The target is an OmpA-like domain-containing protein from Comamonadaceae, possibly a single domain of it.

Target sequence: MIYFDYNSSEIKPEGVELIDAHARFLIANKTRQVSLEGHTDERGGREFNLALGQKRAEAVRTRMRLQGVTDIQMEAVSFGKEKPAAAGNDDAAHAQNRRAEINYAR

Starting nanobody, numbered sequentially along the chain: QVQLVESGGGLVQAGGSLRLSCAASGSISSINLMGWYRQAPGKERELVAAITIRFGNTYYADSVKGRFTISRDNAKNTVYLQMNSLKPEDTAVYYCAAQRRFTGKQYWGQGTQVTVSS

Folding the sequences together gives this model.
């Protein structure tokens, strides 16, 4: 998972390393496909969080493209705040929910 | 523009089954995710199930997992929700939704009523 700060779609340095590792795998395995799923914590409205989640997924997709992955192996979608990883409203739950997931189709 | 037309709602007894359909038309190449939301009286609209358009990955809310199945007919640009083992708690207006590529903007259908009697 790629984690984000509040209201941000900027990829952190540790996230870049993880994305590049997945990109190398996808380039070596042309039949593998990945769904890039953007998520937010629960603060804010549905429409705002759907858009923010989409920006997070698109940031990951853009980094993978720069590494040489073609769009035929990727799709980018957003669940906004609709699919939390952690329940609750505390800072720890928020941090776990501000994420992009790299999910392989199988 | 994307138009979504739902069908298949109705009245059914608890334990029964219904199949909802949502036909998409218009600028359908701009859609990356389709799914179903529901809204019960006095509650907020909630995501029930979704399917990604390119690779067909699925999501289900915990409350419906194992009972509902989302699927897509690529040739007809139609998404289905097979609802089995229905409970009175599933009573709601069910809305088809489609997510615009790149922006995450949602298109909505008009909704179809599902009523599960005990």
């Amino acid at each position: 998972m790629i984690y984000f700060d509040y209201n941000s779609s900027e990829i952190k340095p540790e996230g870049v390393e993880l994305i590049d590792a997945h990109a190398r795998f996808l380039i070596a395995n042309k039949t593998r496909q990945v769904s890039l799923e953007g998520h937010t914590d629960e603060r804010g409205g549905r429409e705002f969080n759907l858009a923010l989640g989409q920006k997070r997924a698109e940031a990951v997709r853009t980094r993978m493209r720069l590494q040489g992955v073609t769009d035929i192996q990727m799709e980018a979608v957003s669940f906004g705040k609709e699919k939390p990883a952690a329940a609750g409203n505390d800072d720890a739950a928020h941090a776990q929910n501000r994420r992009a997931e790299i999910n392989y189709a199988r | 523009q994307v138009q979504l037309v739902e069908s298949g709602g109705g009245l059914v007894q608890a334990g029964g089954s219904l199949r909802l359909s949502c036909a998409a038309s218009g600028s359908i190449s701009s859609i990356n995710l389709m799914g179903w939301y529901r809204q019960a009286p006095g509650k907020e609209r909630e995501l029930v199930a979704a399917i990604t358009i390119r690779f067909g990955n699925t999501y289900y809310a915990d409350s419906v997992k194992g009972r509902f199945t989302i699927s897509r007919d690529n040739a007809k640009n139609t998404v289905y929700l097979q609802m089995n083992s229905l409970k009175p708690e599933d009573t709601a207006v069910y809305y088809c939704a489609a997510q615009r590529r790149f922006t995450g903007k949602q298109y909505w259908g008009q909704g179809t009523q599902v009523t599960v009697s005990s």

All structures and binding outcomes here are computational predictions rather than measurements.

## Step 1: A50D/F102Y

In the binder, A50 of CDR2 grazes target F79, and F102 of CDR3 grazes target Q54, E58 and R61. In our computational screen, A50D/F102Y is predicted to weaken binding greatly. No reliable pose emerges. A carboxylate beside the F79 ring may be costly, but the two mutations cannot be separated. The starting design remains the parent sequence.

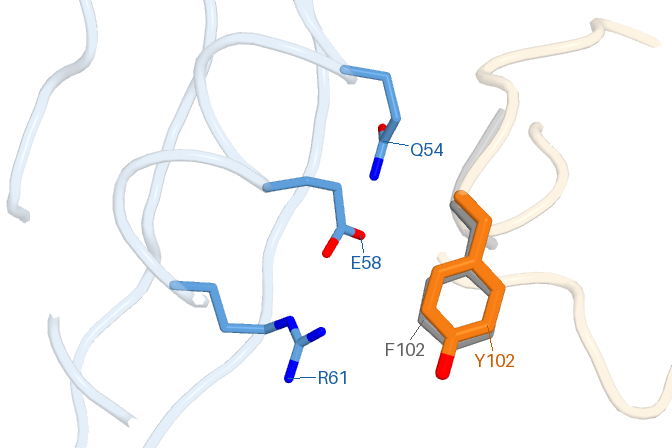
F102Y near target Q54, E58 and R61, with the old side chain gray, the new one orange and target residues blue. Here and below, any dashes link polar atoms that lie close in one sampled model; the discussion ignores those that don't recur across predictions.

## Step 2: L33G/F55Y

Binder L33 (CDR1) rests on target F79. Binder F55 (CDR2) lies against target Q33, V34 and Q73 to E75, and its backbone hydrogen-bonds to E75. The L33G/F55Y variant's engagement with the target likely fades sharply. Y55 hydrogen-bonds to the target backbone at I72 and M74, but G33 makes no lasting contact. Uncovering F79 is a plausible cost, and neither mutation is kept.

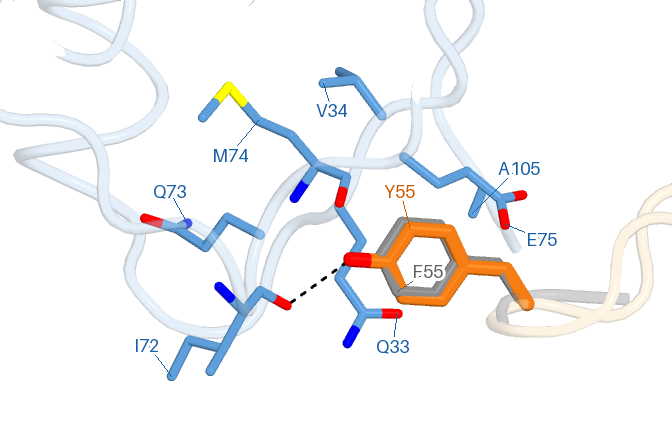
F55Y with target Q33, V34, I72 to E75 and A105.

## Step 3: F55W

Here F55W is examined, enlarging the ring that meets target Q33, V34 and Q73 to E75. Predicted binding is diminished by it. The indole reaches target I72 and A105 but leaves V34 and M74, suggesting it is too bulky to sit as phenylalanine does. F55 stays.

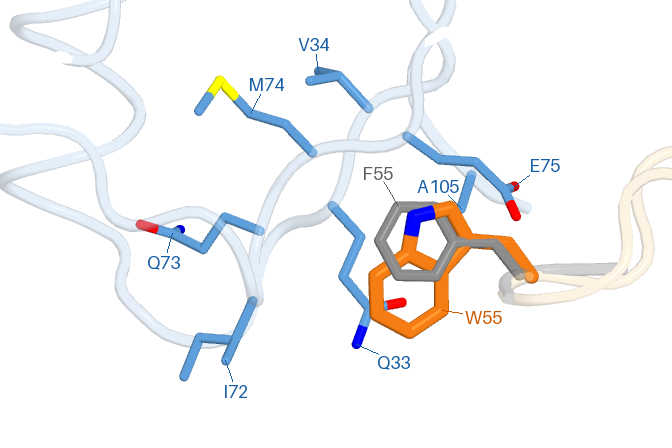
F55W with target Q33, V34, I72 to E75 and A105.

## Step 4: R54K/F55Q/G104T

Binder R54 (CDR2) hydrogen-bonds to the target backbone at D71 and M74, and both it and F55 contact target E75. Binder G104 (CDR3) skims target L50 and Q54. The screen predicts much weaker binding for R54K/F55Q/G104T. K54 preserves the arginine's bonds and T104 meets target A51, while Q55 trades most of the ring's packing for a bond to the target's V34 backbone. That lost nonpolar contact may contribute. The parent sequence stands.

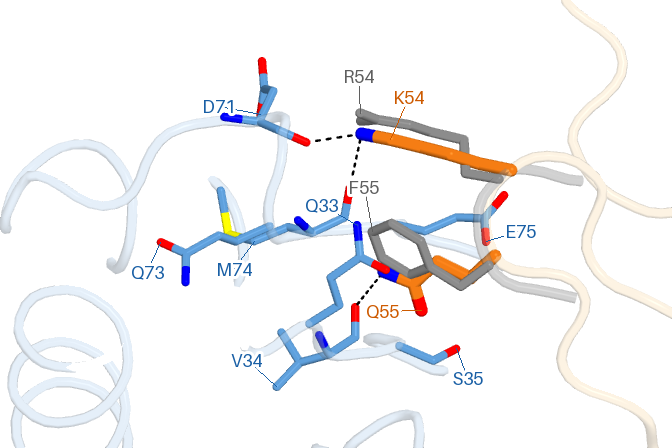
F55Q and R54K with target Q33 to S35, D71 and Q73 to E75.

## Step 5: F55I

A branched aliphatic chain replaces the binder ring lying on target Q33, V34 and Q73 to E75. The F55I variant's engagement likely remains steady. I55 retains target Q33, V34 and E75 and adds A105, so a nonpolar side chain here apparently need not be aromatic. With no clear gain, it is not adopted.

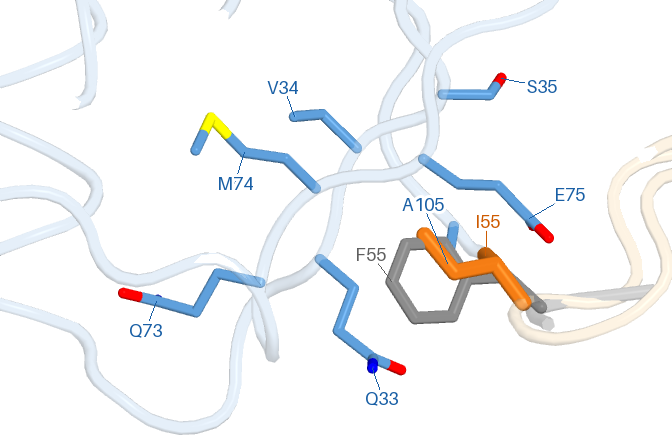
F55I with target Q33 to S35, Q73 to E75 and A105.

## Step 6: F55Y

Here F55Y is examined alone, adding a hydroxyl to the ring beside target V34 and M74. Modelled binding is reduced, and F55 is retained. Y55 again bonds to the target backbone at I72 and M74, but it leaves V34, and binder N57 loses its bond to target S35. The new bonds seem not to repay these losses. The steeper drop in step 2 suggests that L33G carries its own cost.

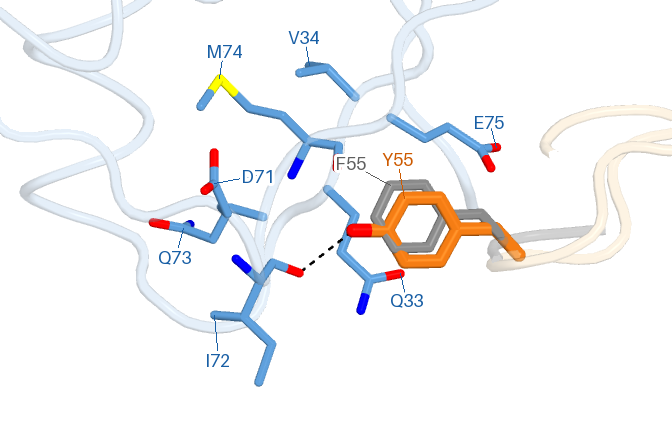
F55Y with target Q33, V34 and D71 to E75.

## Step 7: N32V/N57I/G104N

Binder N32 (CDR1) touches target V77 and hydrogen-bonds to the A76 backbone. Binder N57 (CDR2) bonds to target S35, and binder G104 sits near target L50 and Q54. N32V/N57I/G104N is predicted to weaken binding severely and is dropped. V32 still touches target V77, I57 meets S35 and A105, and N104 meets A51. Both asparagine bonds vanish, as does binder Q99's bond to the target's S78 backbone, so lost polar pairing with the strands may be responsible.

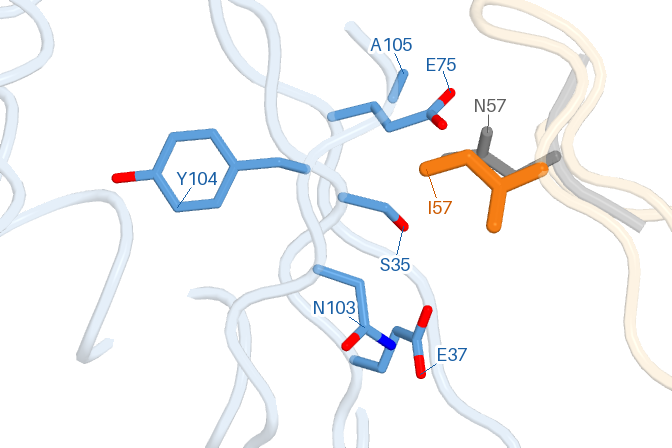
N57I with target S35, E37, E75 and N103 to A105.

## Step 8: L33W/R54H/F102S

Binder L33 covers target F79, R54 holds the target backbone at D71 and M74, and F102 brushes the target helix around E58. The L33W/R54H/F102S variant's engagement likely falls steeply. W33 stays on F79 and bonds to the target's S78 backbone, which binder Q99 releases. H54 only grazes target E75, and S102 has no stable partner. Histidine is probably too short to replace arginine's bonds, though it is not tested alone. Nothing carries forward.

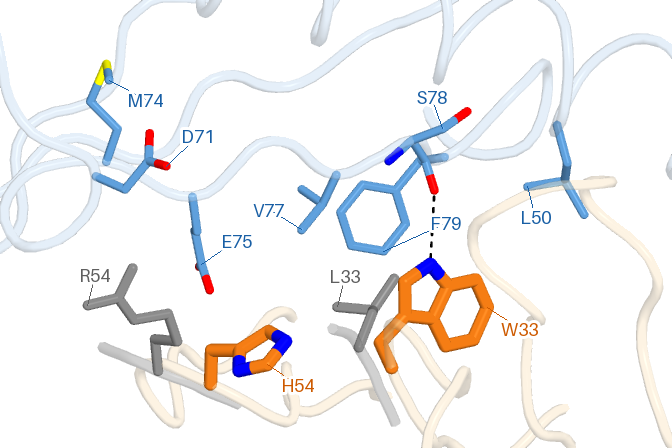
R54H and L33W with target L50, D71, M74, E75 and V77 to F79.

## Step 9: F55G

Here F55G is examined, removing the side chain that spans target Q33, V34 and Q73 to E75. Computed binding is diminished by it. Only the residue's backbone bond to E75 survives, which suggests the side-chain packing matters. The parent sequence keeps F55.

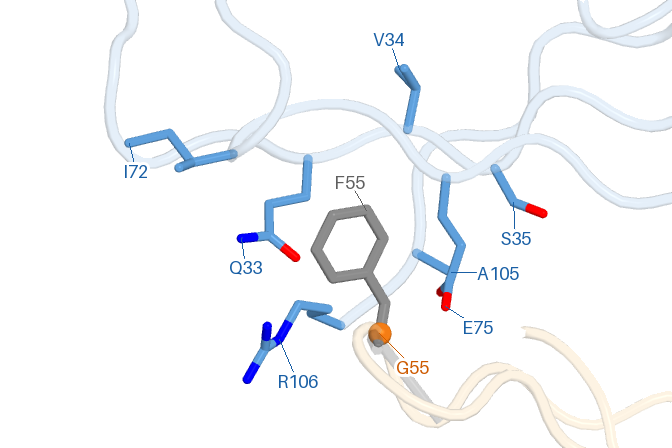
F55G with target Q33 to S35, I72, E75, A105 and R106.

## Step 10: T52E/R54Q/T103R

Binder T52 (CDR2) hydrogen-bonds to target E75 and touches V77, and binder R54 bonds to the nearby target backbone. Binder T103 (CDR3) lightly meets target L50, A51 and Q54. In our screen, T52E/R54Q/T103R is predicted to weaken binding greatly and is discarded. It has no dependable pose. Adding a negative charge beside E75 while removing a positive one could cause repulsion.

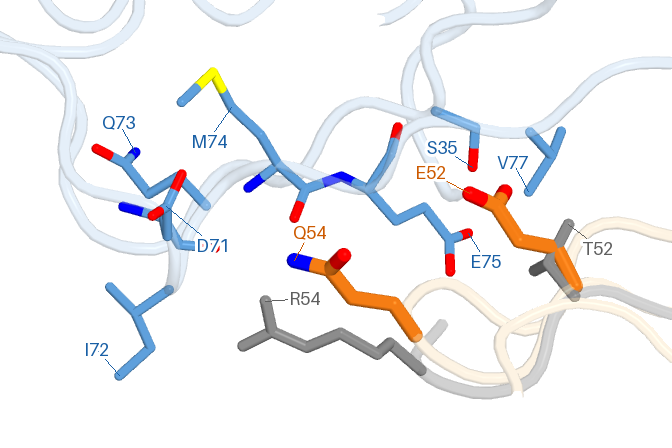
T52E and R54Q laid onto the earlier design's pose, with target S35, D71 to E75 and V77.

## Step 11: N57F/Y59N

In CDR2, binder N57 bonds to target S35, and binder Y59 leans on target F79 and K83. The N57F/Y59N variant's engagement likely intensifies. F57 spreads over target V34, S35, Y104 and A105, while N59 keeps the tyrosine's partners and adds a hydrogen bond to K83. Binder L33 also gains target V77, and binder A50 settles on F79. Broader packing, the new bond or both may explain the gain. This becomes the parent sequence.

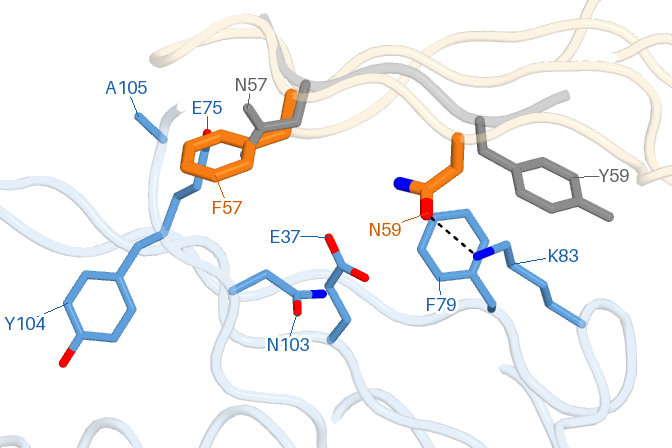
N57F and Y59N with target E37, E75, F79, K83 and N103 to A105.

## Step 12: G104A

Here G104A is examined, adding a methyl where the binder skims target L50 and Q54. Predicted binding is essentially unaffected. A104 rests on target L50, and binder R101 forms a salt bridge with target E58 but nears the like-charged R61. Contacts with target R46, V77 and S78 are lost, so the changes may cancel. G104 stays.

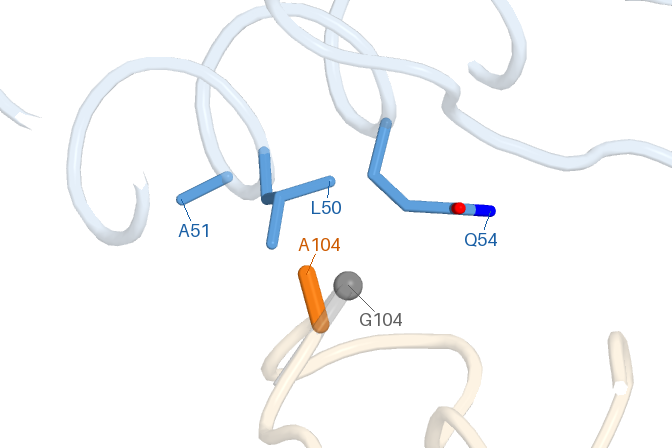
G104A with target L50, A51 and Q54.

## Step 13: F55W/F57W/G104N

Binder F55 lies on target Q33 and Q73 to E75, F57 on target V34, S35, Y104 and A105, and G104 near target L50. F55W/F57W/G104N is predicted to weaken binding drastically and is set aside. No convincing pose results. Two neighboring indoles may crowd the strands, consistent with the cost of F55W alone.

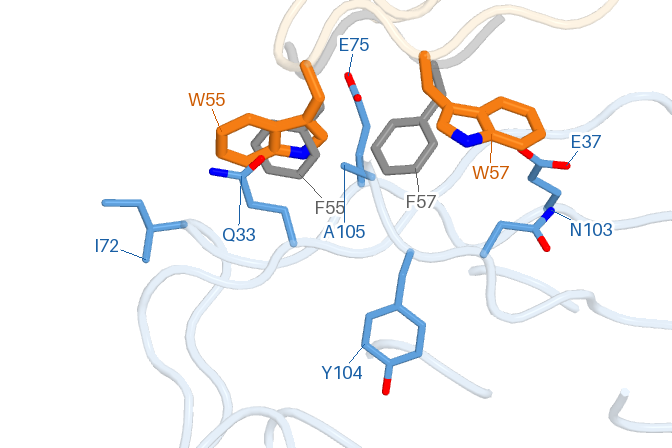
F55W and F57W with target Q33, E37, I72, E75 and N103 to A105.

## Step 14: F55Q/T103D/Q106H

Binder F55 contacts target Q33 and Q73 to E75. In CDR3, T103 skims the target helix around A51, and Q106 rests on target L50. The F55Q/T103D/Q106H variant's engagement likely fades. D103 and H106 change few contacts, while Q55 bonds to the target backbone at V34 and Q73 but leaves E75, as does binder T52. A polar residue at 55 may again be the cost, and the parent sequence is unchanged.

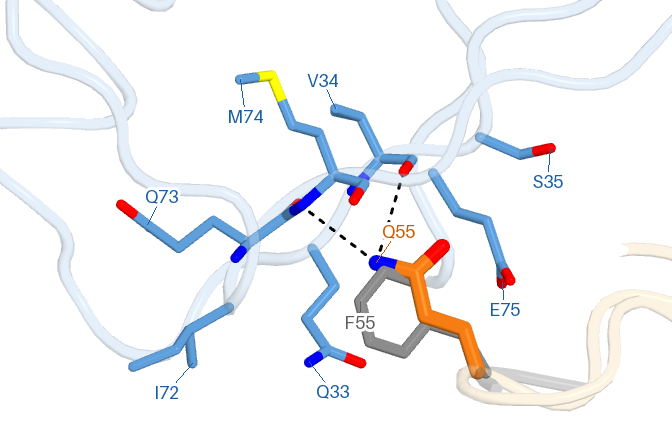
F55Q with target Q33 to S35 and I72 to E75.

## Step 15: T52V

Here T52V is examined, replacing the hydroxyl that bonds to target E75 with a methyl, on a residue that also touches V77. Predicted binding is enhanced by it. V52 still packs against E75, which now hydrogen-bonds to binder N32 and loses its bonds to the binder backbone at 54 and 55. Binder E44 gains a salt bridge with target R46. Valine may suit the nonpolar stem of E75 while freeing its carboxylate for another partner. T52V joins the parent sequence.

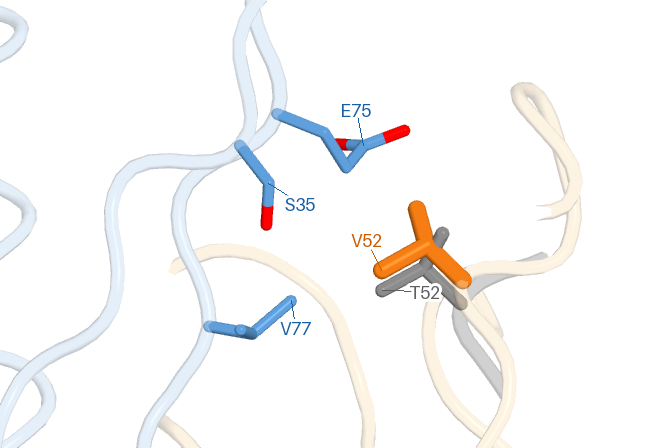
T52V with target S35, E75 and V77.

## Step 16: L33F/V52A

Binder L33 covers target V77 and F79, and binder V52 sits against target E75. The screen predicts far weaker binding for L33F/V52A, so neither is kept. F33 retains both partners, but A52 scarcely reaches E75. Binder N32 also loses E75, and binder A50 loses F79. Alanine may be too small, phenylalanine too large, or both.

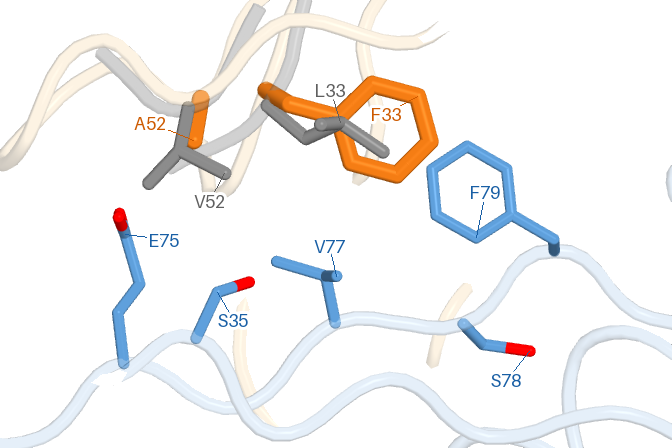
L33F and V52A with target S35, E75 and V77 to F79.

## Step 17: F55L/F57N/T103S

Binder F55 and F57 share target Q33 and V34, with F55 extending to Q73 through E75 and F57 to S35, Y104 and A105. Binder T103 grazes target Q54. The F55L/F57N/T103S variant's engagement likely intensifies. L55 fits against target Q33 to S35 and E75. The restored N57 now bonds to the target backbone at N103 and Y104, while S103 remains marginal. The smaller leucine may let asparagine reach that backbone, though no mutation is isolated. All three carry forward.

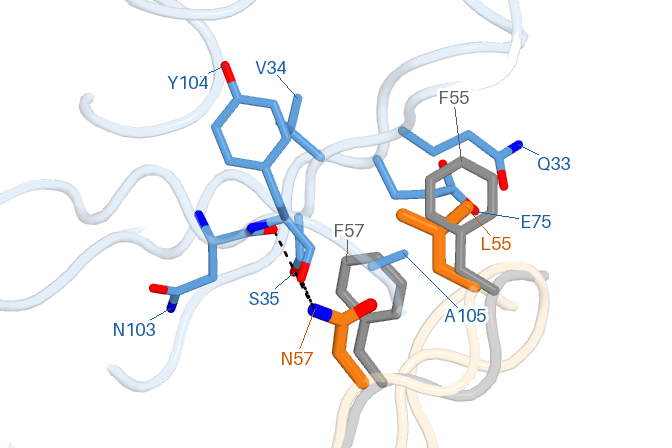
F55L and F57N with target Q33 to S35, E75 and N103 to A105.

## The resulting design

The best design comes from step 17 and differs from the start by T52V/F55L/Y59N/T103S. It is predicted to bind far better, with a confidently modelled interface.

Final sequence: QVQLVESGGGLVQAGGSLRLSCAASGSISSINLMGWYRQAPGKERELVAAIVIRLGNTNYADSVKGRFTISRDNAKNTVYLQMNSLKPEDTAVYYCAAQRRFSGKQYWGQGTQVTVSS

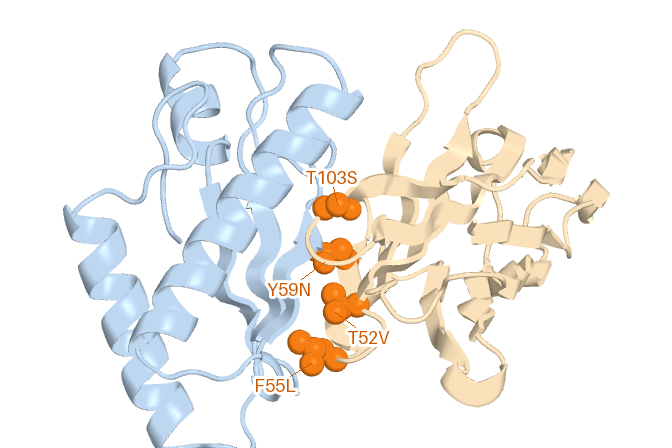
The final complex, with the target pale blue, the binder pale orange and side chains that differ from the start as orange spheres.

## What this target wants

The predictions favor a binder whose CDR2 covers the target strands around V34, S35 and E75. Position 52 favors valine against E75. Position 55 suits a medium-sized nonpolar residue: leucine appears in the best design, and isoleucine matches phenylalanine. Polar contacts flank this packing, with binder R54 bonding to the target's D71, I72 and M74 backbone and binder N57 to its N103 and Y104 backbone. Phenylalanine at 57 also appears in an improved design. Binder R54 and R101 both form salt bridges with target E75.

Binder L33, L47, A50 and N59 surround target F79, while binder N32 and Q99 hydrogen-bond to the target backbone at A76 and S78. The predictions favor preserving these contacts, and adding a methyl at binder 104 brings no gain.

They disfavor tryptophan, tyrosine and glycine at 55. On weaker evidence from combined mutations, they also disfavor glutamine at 55, acids at 50 or 52, alanine at 52, glycine or aromatics at 33, and shorter side chains at 54.